The target is the flagellar protein FliJ from Ligilactobacillus.

Target sequence: MKKFQFSLQRVLEYRMTLEDQAKAKFANVQRIINQTEQEIVELGHEKRDMMDVREFNLGRLQVQRRYLAELDNEIMAAQSRLRDLHAEHQKALNEYVEAQKERKVLEKLRDKQKEDYQLEANHEEQKQLDEMANRPKYKMA

Starting minibinder: SSSSELEEIKEEIIKIIAEAKKLLKIPKKKIEDGDGDDDDEDDIKLYAALIEVLTKSLKEIEELLQ

All structures and effects on binding described here are computed predictions, and none has been tested by experiment.

## Variant 1: E5->Y

The substitution E5->Y replaces a glutamate in the binder's first helix that forms a salt bridge with target R10. The variant scores below the starting design and is set aside. The model cannot place it reliably, so the loss of charge pairing is only a possible cause.

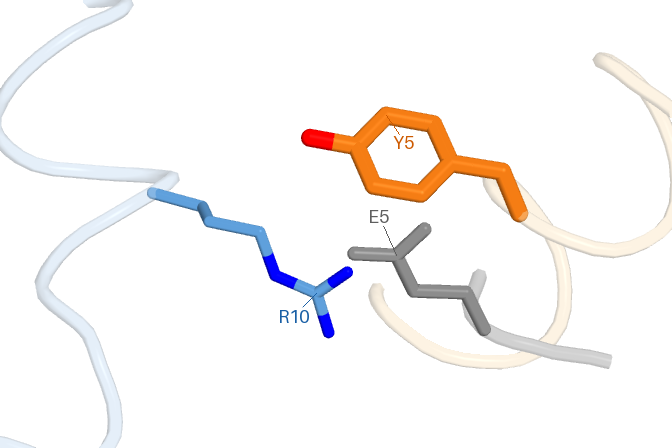
E5->Y is shown beside target R10, with the old side chain gray, the new one orange and the target in blue. In every panel, a dashed line is a polar contact in that particular model; the discussion ignores those that don't recur across predictions.

## Variant 2: I9->V

In the same helix, I9->V shortens a side chain that grazes target R10 and V11. Predicted binding is essentially unchanged, and I9 stays. Valine still brushes V11, suggesting that the extra carbon of isoleucine contributes little here.

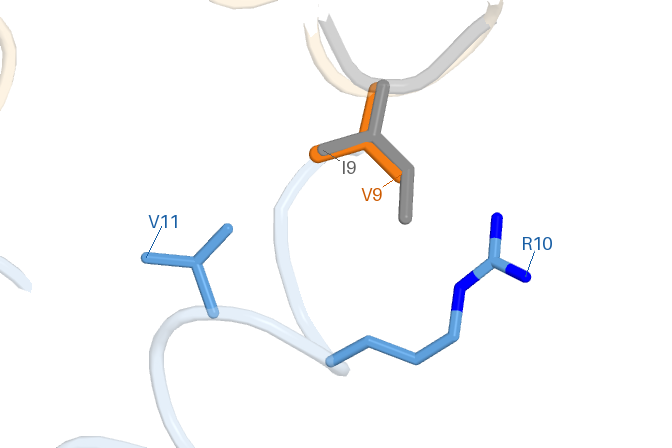
I9->V is shown with target R10 and V11.

## Variant 3: L50->A

L50->A trims a leucine in the binder's second helix that rests against target V105 and L109. By the model, this variant is far more likely to bind, and it becomes the best design so far.

Alanine hardly reaches those residues, but contacts appear elsewhere: binder I9 meets target R10, binder I13 meets target V11, and binder D43 forms a salt bridge with target K112. An unfavorable approach between binder E52 and target E98 also disappears. The leucine may have propped the surfaces apart, so that a smaller residue lets the whole binder settle.

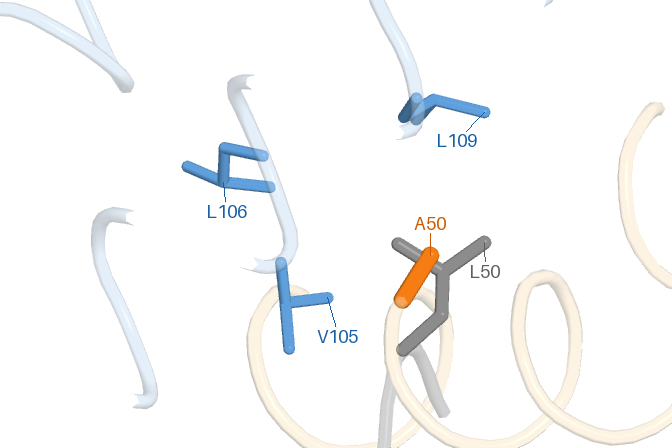
L50->A is shown with target V105, L106 and L109.

## Variant 4: L46->E

One helical turn away, binder L46 lies against target K108, L109 and K112. With L46->E, the design is a much poorer predicted binder, and leucine is retained. No dependable structure of the complex emerges. Although glutamate might pair with the lysines, their long hydrocarbon stems and L109 probably make this a site for a nonpolar group.

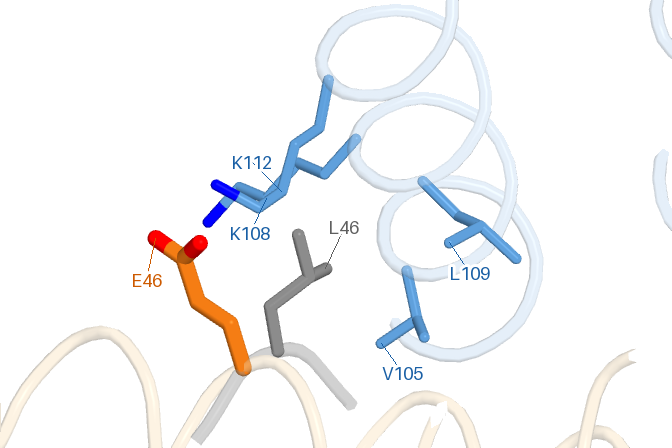
L46->E is shown among target V105, K108, L109 and K112.

## Variant 5: Y47->Q + A49->T + E60->V

These substitutions all fall in the second helix. Binder Y47 skims target L109 and K112, binder A49 sits against target V105, and binder E60 packs and hydrogen bonds with target Y14 while pairing with target R15. The combination scores far below the best design so far and is dropped. Its placement is uncertain, and this variant alone cannot show which substitution is responsible.

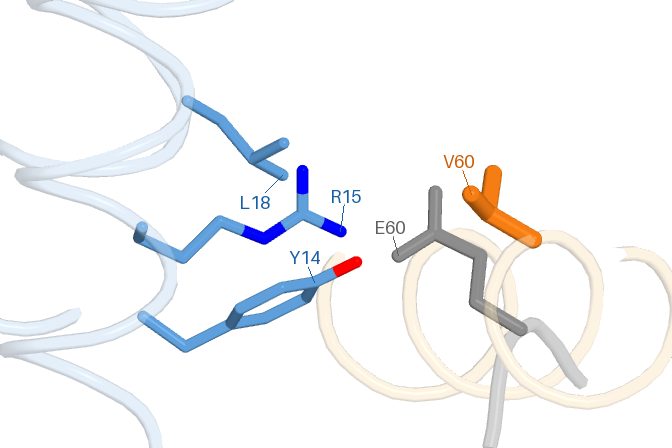
E60->V is shown with target Y14, R15 and L18.

## Variant 6: L46->P

L46->P puts proline where the binder's leucine meets target K108, L109 and K112. Binding becomes far less likely by the model, so the substitution is discarded. Proline keeps only the packing against L109. Lacking a backbone amide hydrogen, it may also distort the second helix.

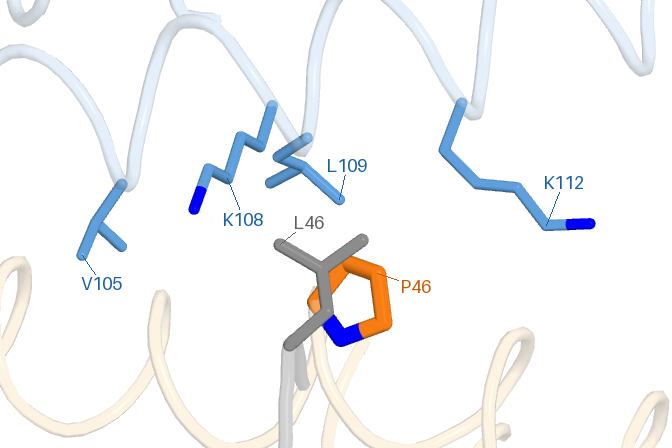
L46->P is shown beside target V105, K108, L109 and K112.

## Variant 7: L46->W

L46->W offers the same target patch, K108, L109 and K112, a large aromatic ring in place of leucine. The result is a much poorer predicted binder, and L46 stays.

Tryptophan still covers the patch, but binder I13, D43 and A49 lose their respective contacts with target V11, K112 and V105. Its bulk probably shifts the binder, preserving local packing at the expense of the wider fit.

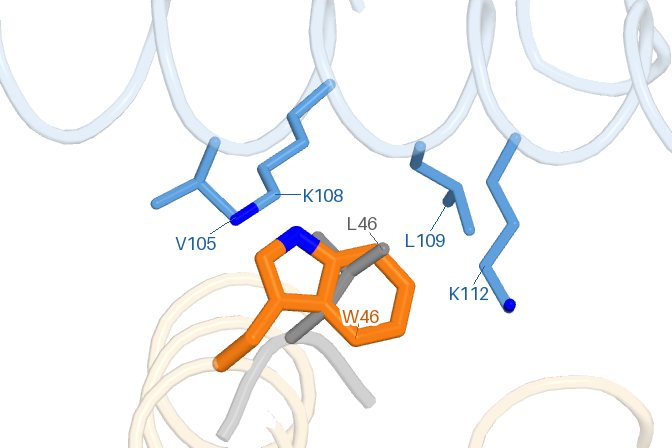
L46->W is shown with target V105, K108, L109 and K112.

## Variant 8: I9->Q + E12->L + E60->R

Before these substitutions, binder I9 leans on target R10, binder E12 lightly touches target S7 and L8, and binder E60 engages target Y14 and R15. The variant scores far below the best design so far and is not kept.

All the new side chains make only glancing contacts, and binder L54 and K56 lose their packing against target L106 and E102, respectively. Placing a positive charge where E60 paired with R15 is a plausible cause, although its effect is not isolated.

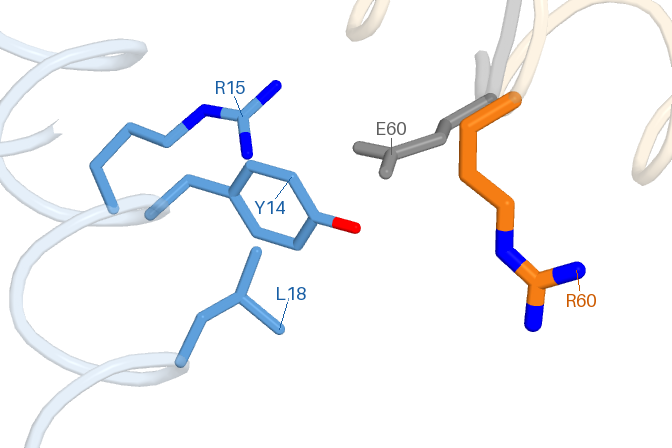
E60->R is shown near target Y14, R15 and L18.

## Variant 9: L46->K

L46->K introduces a positive charge where the binder's leucine contacts target K108, L109 and K112. The model rates this variant far less likely to bind, and it is rejected. No reliable bound arrangement is found. Repulsion from the target lysines may contribute, but the losses with glutamate, proline and tryptophan suggest a broader need for a medium-sized, nonpolar residue that suits a helix.

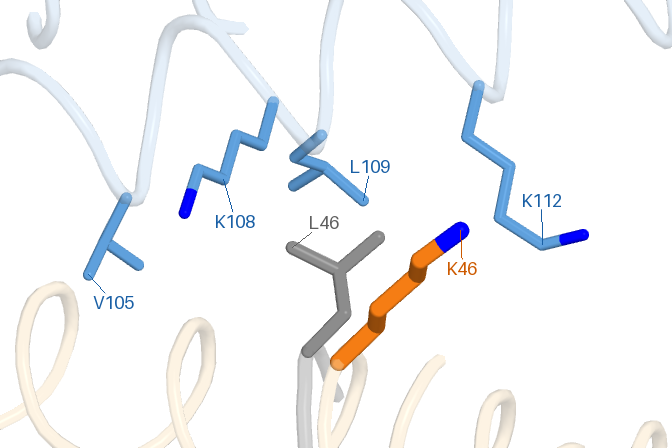
L46->K is shown among target V105, K108, L109 and K112.

## Variant 10: K56->Y

K56->Y replaces a second-helix lysine that packs and forms a salt bridge with target E102, while lying close to the like charge of target R15. The variant is a far poorer predicted binder, so K56 remains. The model leaves its position on the target unresolved. Pairing with E102 may be worth more than relief from the repulsion by R15.

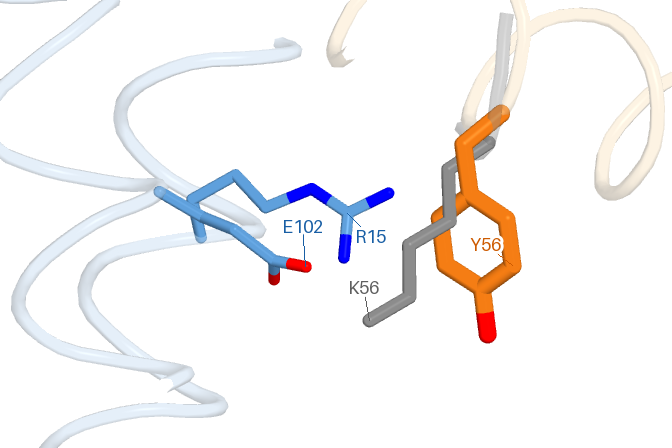
K56->Y is shown with target R15 and E102.

## Variant 11: E8->D + I13->L + L46->W

In the first helix, binder E8 forms a salt bridge with target R10, and binder I13 contacts target V11. In the second, L46 covers target K108, L109 and K112. Changed together, they give a variant that scores far below the best design so far and is discarded. Its contacts cannot be assigned with confidence. Because L46->W alone causes a large predicted loss, little can be inferred about the other substitutions.

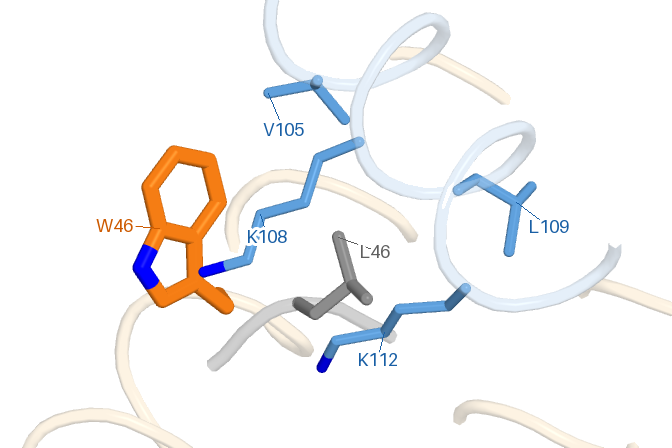
L46->W is shown beside target V105, K108, L109 and K112.

## Variant 12: Y47->Q

Y47->Q now appears alone, replacing the binder tyrosine that skims target L109 and K112. It scores about level with the best design so far and is not adopted. Glutamine makes no lasting contact with the target, and packing shifts further along the helix. The loss in variant 5 therefore probably involves A49->T, E60->V or both.

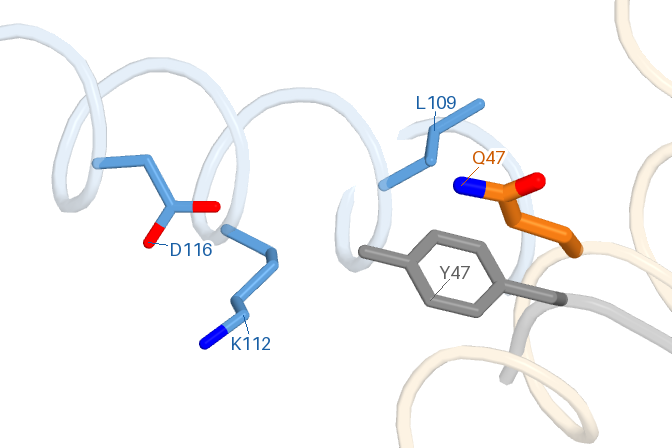
Y47->Q is shown with target L109, K112 and D116.

## Variant 13: S57->T

S57->T adds a methyl group to a second-helix serine that hydrogen bonds to target R15. The variant is a better predicted binder and becomes the best design so far, carrying L50->A with it. Threonine keeps the hydrogen bond and also packs against target Y14. The gain probably comes from adding nonpolar contact without giving up the hydroxyl.

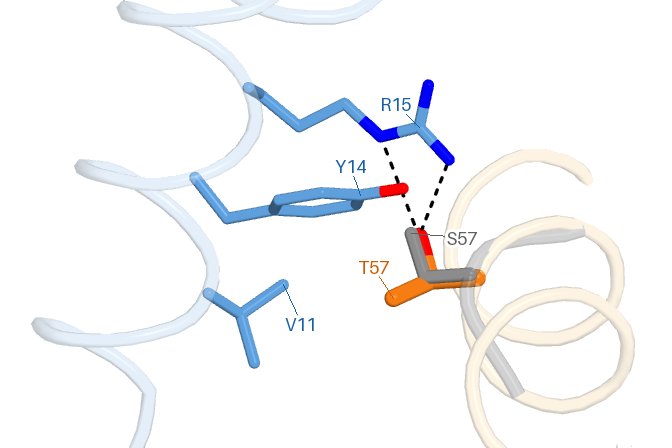
S57->T is shown with target V11, Y14 and R15.

## Variant 14: E12->L

In the best design so far, binder E12 hydrogen bonds to target S7 and lies against S7 and L8 in a target loop. E12->L makes binding far less likely by the model, and glutamate is kept. Leucine preserves the packing but cannot form the hydrogen bond, which suggests that the polar end of the side chain matters.

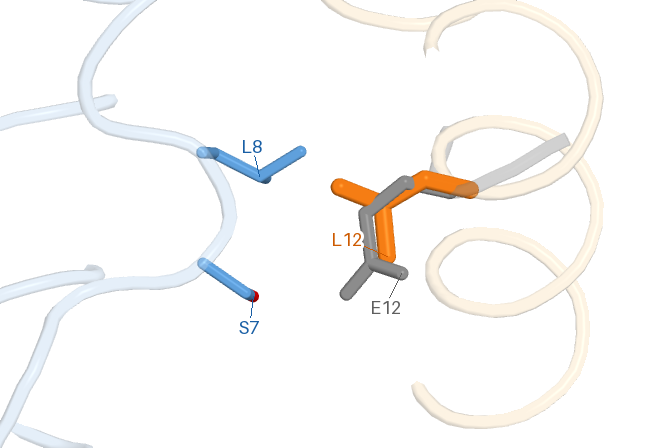
E12->L is shown beside target S7 and L8.

## Variant 15: I9->T + A20->N + L23->K

Of these first-helix residues, I9 rests on target R10, while A20 and L23 have no persistent target contact. The variant scores above the best design so far and takes its place.

The new contacts are all light: binder T9 with target R10 and V11, binder N20 with target L109, and binder K23 with target D116. Binder E8 also regains its salt bridge with R10. Better charge pairing may help, but no single substitution can be credited.

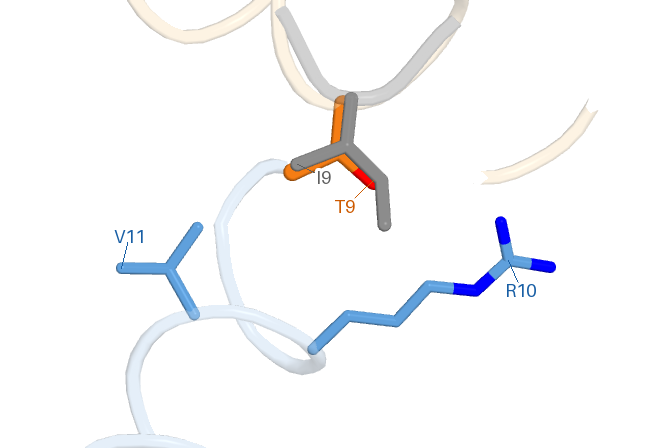
I9->T is shown with target R10 and V11.

## Variant 16: T9->I + I16->S + N20->L

Here binder T9 grazes target R10 and V11, binder I16 sits against target L8, and binder N20 just reaches target L109. Replacing them leaves predicted binding about the same, so the substitutions are not carried forward.

The new I9, S16 and L20 pack against target R10, L8 and L109, respectively. Binder Y47 also settles onto L109, while binder E12 loses its packing on L8. Gains and losses may cancel, but the contacts do not settle the question.

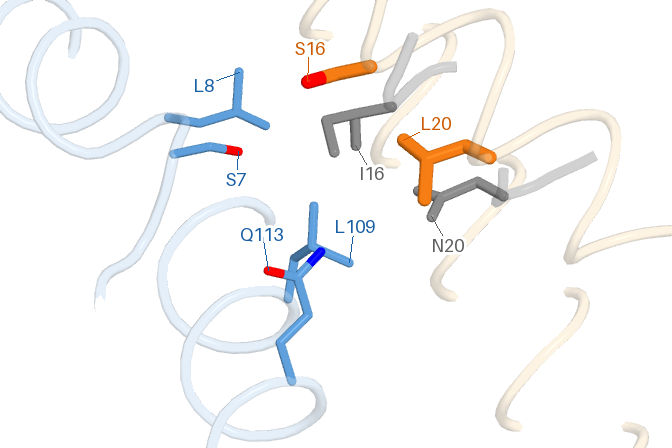
I16->S + N20->L is shown with target S7, L8, L109 and Q113.

## What the predictions favor

The best design overall is variant 15, which carries I9->T + A20->N + L23->K + L50->A + S57->T. It is a far better predicted binder than the starting design, and its interface is modeled with confidence.

Final sequence: SSSSELEETKEEIIKIIAENKKKLKIPKKKIEDGDGDDDDEDDIKLYAAAIEVLTKTLKEIEELLQ

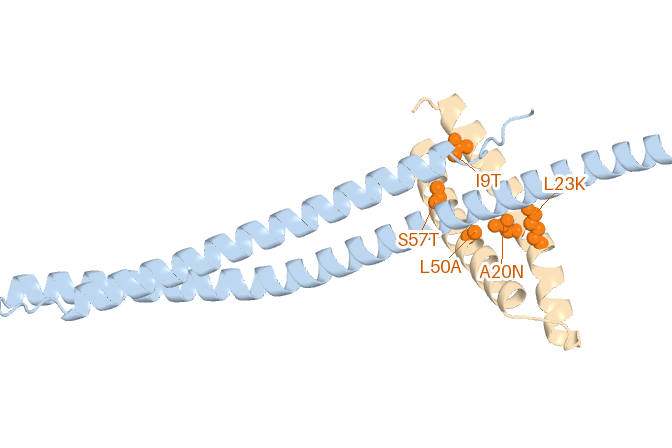
The whole final complex is shown with the target pale blue, the binder pale orange and the side chains that differ from the start as orange spheres.

The predictions favor a closely fitted nonpolar center. Binder L46, A49, V53 and L54 cover the target helix from E102 to K112, while binder I13 and I16 meet target V11 and L8. Size appears crucial, with leucine preferred at position 46 and the smaller alanine at 50.

Around this center, the favored design pairs binder E8, D43, K56 and E60 with target R10, K112, E102 and R15, respectively, although not every pair is tested separately. Glutamate at binder position 12 supplies a hydrogen bond to target S7, and threonine at 57 combines one to target R15 with packing on Y14. Binder positions 9 and 47 appear more tolerant. The predictions argue against charge, proline or a bulky ring at 46, against leucine at 50, and against trading E12 or K56 for hydrophobic or aromatic side chains.